Single mutations in a minibinder against an isochorismatase-like domain-containing protein

The target was an isochorismatase-like domain-containing protein from Clostridiales bacterium, and the binder was a minibinder of 87 residues.

Target sequence: MNRLLLVIDVQNDFINEHTKNILTKIKELVDSNKYDLTAFTRFINDENSIWYKKLNYKGCMTKEGQAIAINTKNNKVFDKNIYTAVNDELKKYIQKNNISKIYLCGFDTDACVQKTAIDLFEQNYDVYVLKDYCMSHLGKETHDFHINNLARLIGKDRII
Starting binder sequence: SFRDLSDEELLELYHAVFAPDGRFRVTLEDLADPERLRRLAAEALAAGDVINFAFLYMAARSGGGAREILISFLRDAEEEDRERRRR

Structure prediction before any mutation:
Amino acid sequence: MNRLLLVIDVQNDFINEHTKNILTKIKELVDSNKYDLTAFTRFINDENSIWYKKLNYKGCMTKEGQAIAINTKNNKVFDKNIYTAVNDELKKYIQKNNISKIYLCGFDTDACVQKTAIDLFEQNYDVYVLKDYCMSHLGKETHDFHINNLARLIGKDRII
Amino acid sequence: SFRDLSDEELLELYHAVFAPDGRFRVTLEDLADPERLRRLAAEALAAGDVINFAFLYMAARSGGGAREILISFLRDAEEEDRERRRR
């Protein structure tokens, strides 16, 4: 029974005055090897995306901007072009590796982290959110509000 | 107040806090050179120095806003130190 640390979208273009403050903590968490497996997600954007077309969002469109800001070493990286990390590839990875618990960290508390946490919960996965290892590019107040909302939606015992 | 300091003084203070071993230090001339900053950022990233990477990368894309970024890092370090003292 394996525990997965899933590091969500810790990428160069998501670094700002707020998110920079937890990069060291996330790196230390990844390097600690406290979990049985570590994997990363990477948001990939281009001119065909709904983020570009509908929101005029231009982040993560270059290789430099898309790059994960922490050395991934030999860990699995899941590319995605939507908010959630939950898809058939992730589900097959969870099954193949006998993963029983999933721990989320990364960016943004109120977007990709939130959507992934809710999707895992709704699909009956044993998901946890590491609140001190998440941040929103909108800052601490937004982060705190959405952590409280996640506690209501998935259970306060799953916010650790 | 950090706003009263020159760019050189802010940079010296940044280096004392975040680059005490001398690695990834930059000059004021480097701060005006986005390509130099991106190369140094890549080196910091490869070395696992995520804070100096974040500073260099943000400075490279700032379009001349490195002073405000220096102040942001120093203010966060000062606030973190104050929070430790309250415990």
């Amino acid at each position: 029974m394996n525990r997965l640390l899933l590091v969500i979208d810790v990428q160069n273009d998501f670094i700002n005055e707020h998110t920079k403050n937890i990069l060291t903590k996330i790196k230390e968490l990844v390097d600690s090897n406290k979990y049985d497996l570590t994997a990363f997600t990477r948001f990939i954007n281009d001119e065909n995306s709904i983020w570009y077309k509908k929101l005029n969002y231009k982040g993560c469109m270059t290789k430099e901007g898309q790059a994960i800001a922490i050395n991934t070493k030999n860990n699995k990286v899941f590319d995605k072009n939507i908010y959630t990390a939950v898809n058939d590839e992730l589900k097959k990875y969870i099954q193949k590796n006998n993963i029983s618990k999933i721990y989320l960290c990364g960016f943004d508390t109120d977007a990709c982290v939130q959507k992934t946490a809710i999707d895992l919960f709704e699909q009956n996965y044993d998901v946890y959110v590491l609140k001190d290892y998440c941040m929103s590019h909108l800052g601490k107040e937004t982060h705190d509000f959405h952590i409280n909302n996640l506690a209501r939606l998935i259970g306060k015992d799953r916010i650790i | 107040s950090f706003r009263d300091l020159s760019d050189e003084e802010l940079l010296e203070l940044y280096h004392a806090v975040f680059a005490p071993d001398g690695r990834f230090r930059v000059t004021l001339e480097d701060l005006a050179d986005p390509e130099r900053l991106r190369r140094l950022a890549a080196e910091a990233l490869a070395a696992g120095d995520v804070i100096n990477f974040a500073f260099l990368y943000m400075a490279a894309r700032s379009g001349g806003g490195a002073r405000e970024i220096l102040i942001s890092f120093l203010r966060d370090a000062e606030e973190e130190d104050r929070e430790r003292r309250r415990r």

Both the structures and the effects described here were computed from predicted models of the interface, not measured in an experiment.

The first mutant, with the starting design as the reference, carried M58F in the binder's helix 4, and it ranked far lower. In the reference, M58 packed against I15, N16 and K20 of the target. With F58 the model no longer settled on a reliable placement, so no new contacts can be read. A stiff aromatic ring may fit this spot less well than methionine's slim, flexible chain. M58 was kept.

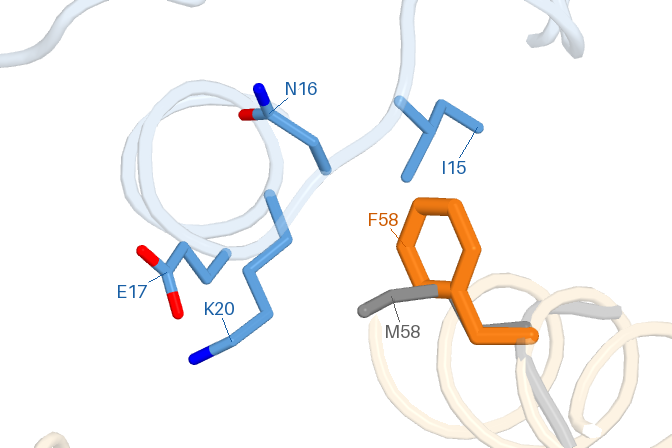
Close-up of M58F laid onto the earlier design's pose, with the old side chain in gray, the new one in orange and target residues I15, N16, E17 and K20 in blue. Throughout, dashed lines are the polar contacts of just the one model drawn; the text follows the consensus of the predictions, so the two can differ.

The next mutant, G48L, altered a binder loop and was predicted to bind far more weakly than the reference. G48 had made only slight contact with the target's K27, and the leucine variant gave no trustworthy pose. The likely difficulty is size, since leucine puts a bulky side chain where glycine has none. The reference was unchanged.

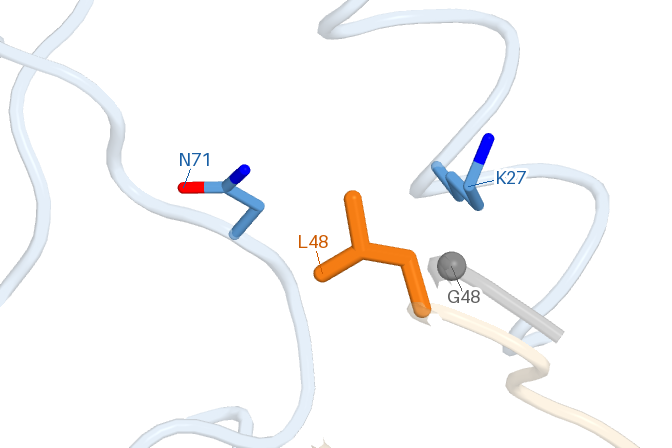
Close-up of G48L with target residues K27 and N71.

R38H, in helix 3 of the binder, left the predicted binding about level with the reference. R38 had formed a salt bridge with the target's E64; H38 instead made a hydrogen bond to E64 and packed against it. Histidine is polar and can still partner an acidic residue, which may be why little changed. The mutation was not carried forward.

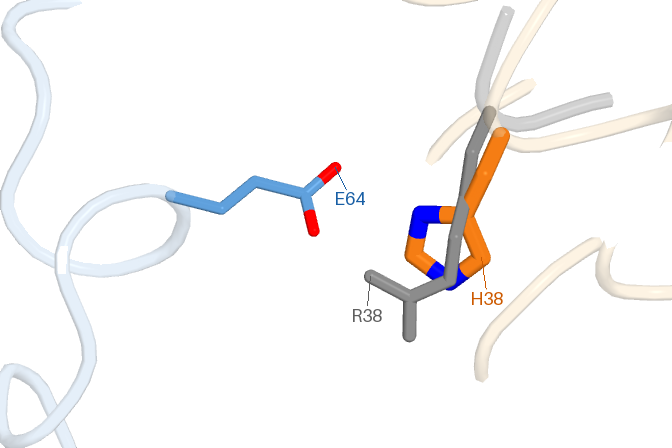
Close-up of R38H with target residue E64.

M58I returned to the helix 4 position that packed on I15, N16 and K20 of the target, and this mutant was inferior by the score. The model again lacked a dependable arrangement, so the contacts themselves explain nothing. Isoleucine is as greasy as methionine but branched close to the backbone, which suggests that shape mattered here as well as hydrophobicity. The reference kept M58.

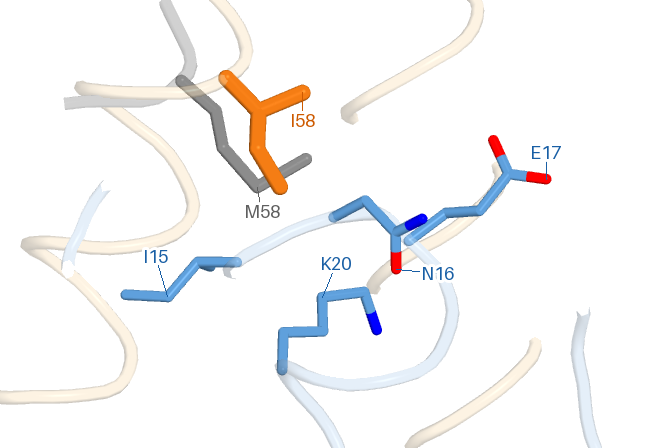
Close-up of M58I with target residues I15, N16, E17 and K20.

F73E, in helix 5, was predicted to weaken binding greatly. The phenylalanine had packed against the target's K20. An acid might have been expected to attract that lysine, yet the mutant yielded no reliable pose in which to see such a pairing. The loss of a large nonpolar surface probably cost more than the added charge could return. F73 stayed in the reference.

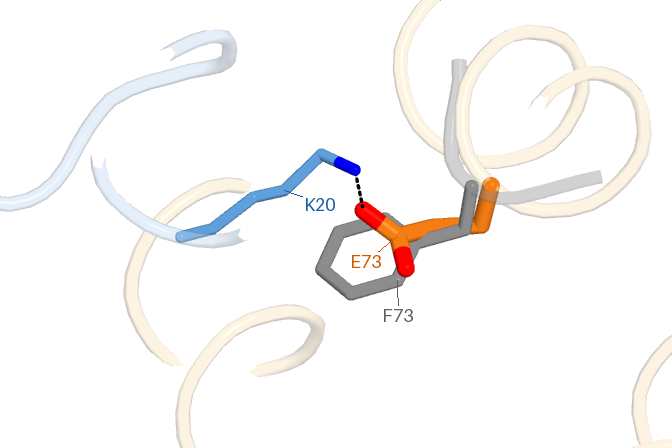
Close-up of F73E with target residue K20.

A54L enlarged a small side chain in helix 4, and the mutant ranked far below the reference. A54 had only grazed I15, K20 and L23 of the target, and L54 had no position that the model could support with confidence. Although leucine is hydrophobic, its extra bulk may have had no room so close to the target. The alanine was retained.

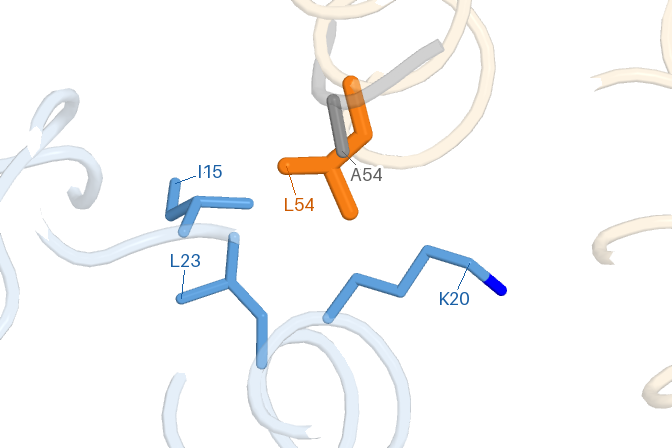
Close-up of A54L with target residues I15, K20 and L23.

M58L placed another aliphatic residue at position 58, and it too was predicted to bind more weakly than the reference. The methionine's packing on the target's I15, N16 and K20 had no readable counterpart, because the placement of L58 was uncertain. Leucine is close to methionine in size and polarity, so its branched, less flexible chain is a plausible but unproven cause. M58 remained.

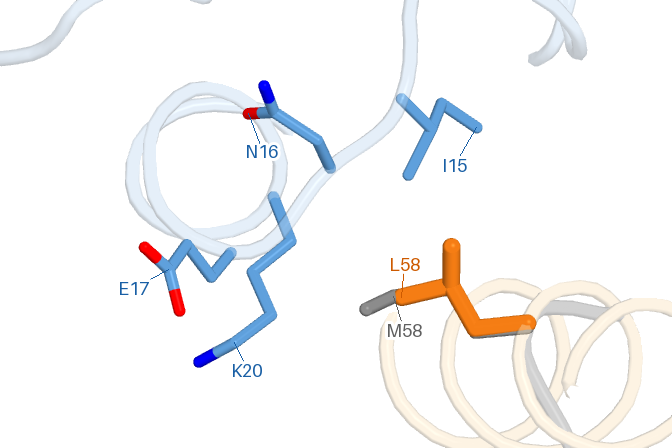
Close-up of M58L with target residues I15, N16, E17 and K20.

L45R, in helix 3, was far superior by the score and became the new reference. L45 had packed on the target's A69, whereas R45 formed a hydrogen bond to the backbone of the target's I68. Elsewhere, the binder's R61 lost its hydrogen bond to the backbone of N12. A long, polar side chain able to satisfy an exposed backbone group may have suited this site better than a greasy one, and enough to outweigh that loss.

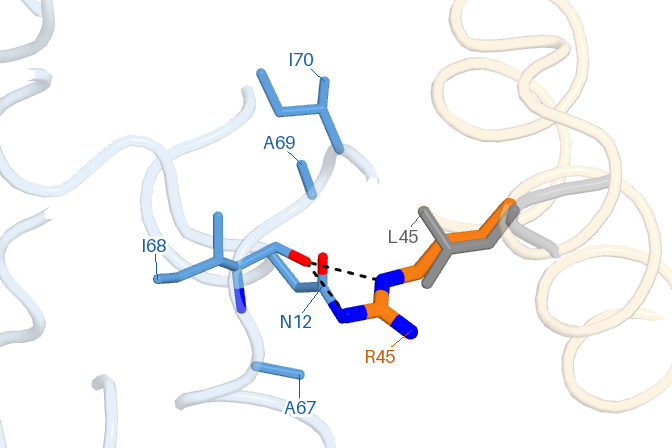
Close-up of L45R with target residues N12, A67, I68, A69 and I70.

F53H, in helix 4, was added to the reference carrying R45, and the resulting mutant was predicted to bind more tightly. F53 had packed on N12, I15 and A69 of the target. H53 kept the packing on A69 and gained a hydrogen bond to N12, while its contact with I15 disappeared; the binder's S72 also picked up a hydrogen bond to K20. Histidine's mix of ring and polar character probably suited a surface that offers both an asparagine and an alanine. This mutant became the reference, with both R45 and H53.

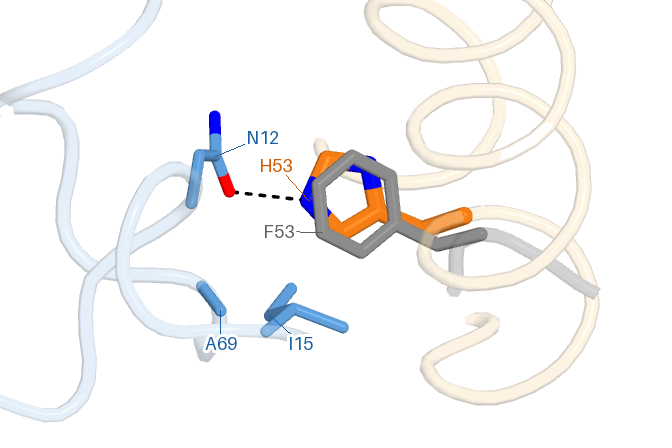
Close-up of F53H with target residues N12, I15 and A69.

I51E, also in helix 4, had a predicted strength much the same as the reference. I51 had touched the target's T24 only lightly, and E51 made a hydrogen bond to it. A single polar contact at a site that had contributed little may simply be worth little in the score. I51 was retained.

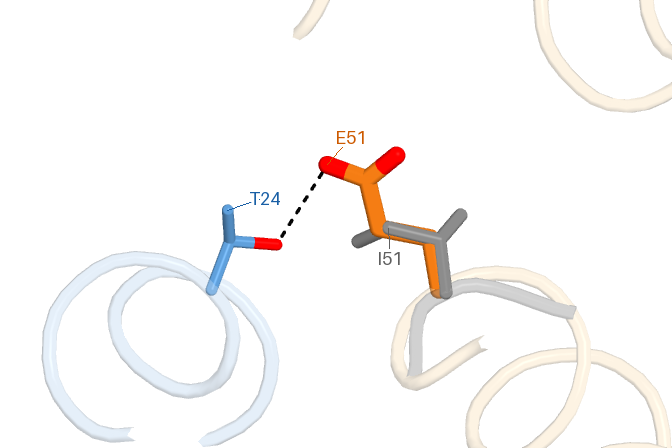
Close-up of I51E with target residue T24.

R61K, in helix 4, ranked about even with the reference. R61 had formed a salt bridge with the target's D13 and a hydrogen bond to the backbone of I15. K61 preserved the salt bridge but not the hydrogen bond. Keeping the positive charge opposite D13 may account for the small effect. The arginine was left in place.

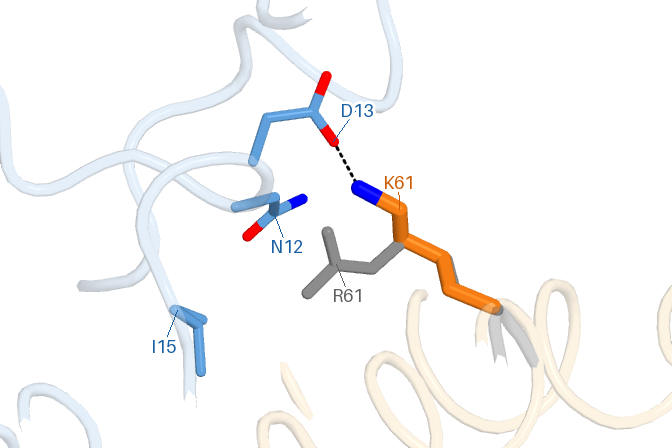
Close-up of R61K with target residues N12, D13 and I15.

R38L, in helix 3, produced no clear change in predicted binding. R38 had packed on the target's E64 and formed a salt bridge with it, but L38 held no lasting contact with the target, and R61 lost its hydrogen bond to the backbone of I15. Together with the histidine result, this suggests that the pairing with E64 added little to the score. R38 stayed.

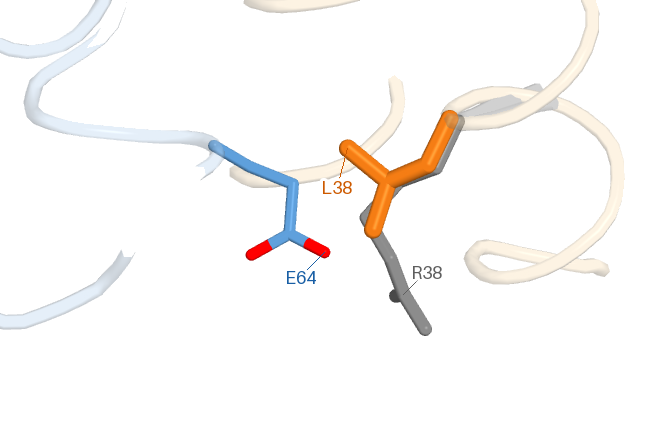
Close-up of R38L with target residue E64.

F73V, in helix 5, ranked lower than the reference. Both side chains packed on the target's K20, so the list of contacts alone does not explain the drop. Valine is smaller and has no aromatic ring, and it probably covered less of the lysine's long chain. F73 was kept.

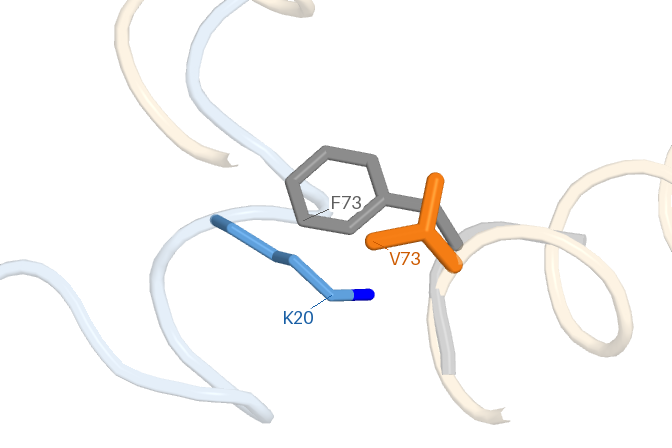
Close-up of F73V with target residue K20.

A54H, in helix 4, was predicted to weaken binding severely. In the current reference A54 lightly touched I15 and L23 of the target; with H54 the model offered no arrangement firm enough to interpret. Histidine is polar where leucine was not, yet both are much larger than alanine, which again points to limited space. The reference kept A54.

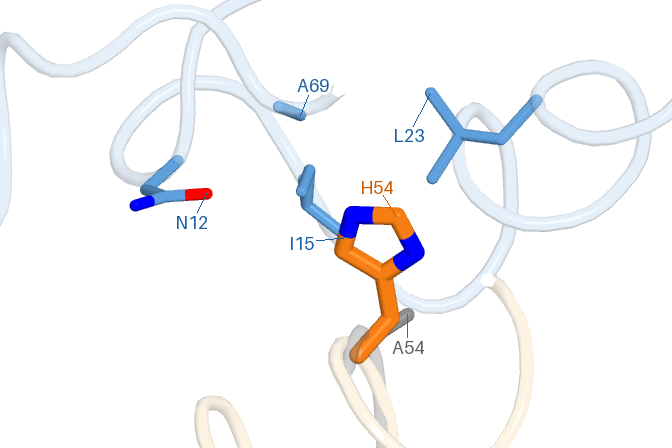
Close-up of A54H with target residues N12, I15, L23 and A69.

A54G took the same position in the opposite direction, toward a smaller residue, and was also inferior to the reference. G54 still brushed the target's I15 but no longer met L23. That contact was slight to begin with, so the cost may lie partly in glycine's tendency to loosen a helix. The alanine was retained.

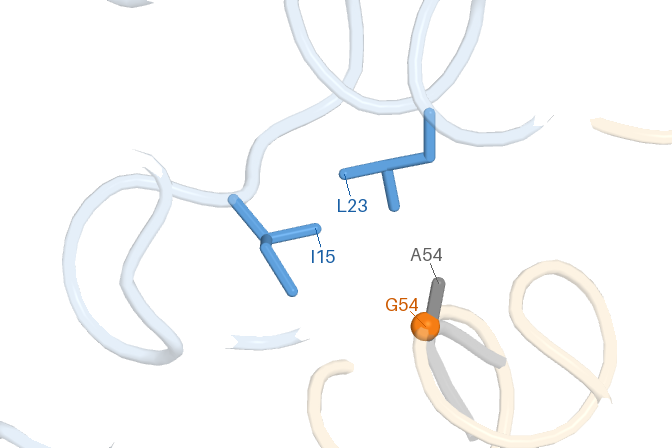
Close-up of A54G with target residues I15 and L23.

The best design therefore carried L45R and F53H, and it ranked far higher than the starting design.

Final binder sequence: SFRDLSDEELLELYHAVFAPDGRFRVTLEDLADPERLRRLAAEARAAGDVINHAFLYMAARSGGGAREILISFLRDAEEEDRERRRR

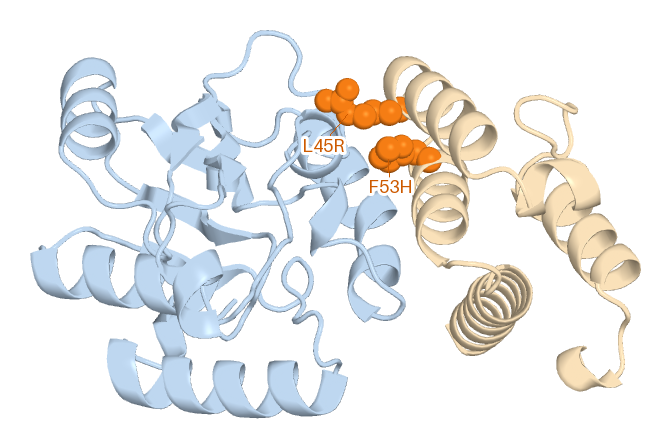
The whole final complex, with the target in pale blue, the binder in pale orange and the side chains that differ from the start as orange spheres.

For this target, the predictions favor a binder that matches a mixed surface of nonpolar patches, charged residues and exposed backbone. Position 45 favored a long, polar arginine reaching the backbone of I68 over leucine, and position 53 favored histidine, which can bond to N12 and still pack on A69. Against I15, N16 and K20, position 58 called for unbranched, flexible methionine; phenylalanine, isoleucine and leucine all fell short. Position 73 needed a large aromatic residue over K20, not an acid or a smaller aliphatic one. Position 54 wanted alanine, with larger residues the worst choice and glycine also unfavorable, and leucine is best avoided at G48. Positions 38 and 51 tolerated the changes tried, while at 61 lysine served about as well as arginine, both pairing with D13. V50, Y57 and D76 also contacted the target in the final model, through packing on L23, T24 and K27, a hydrogen bond to D13 and a salt bridge with K20 respectively, but they were never varied, so their importance remains an open question.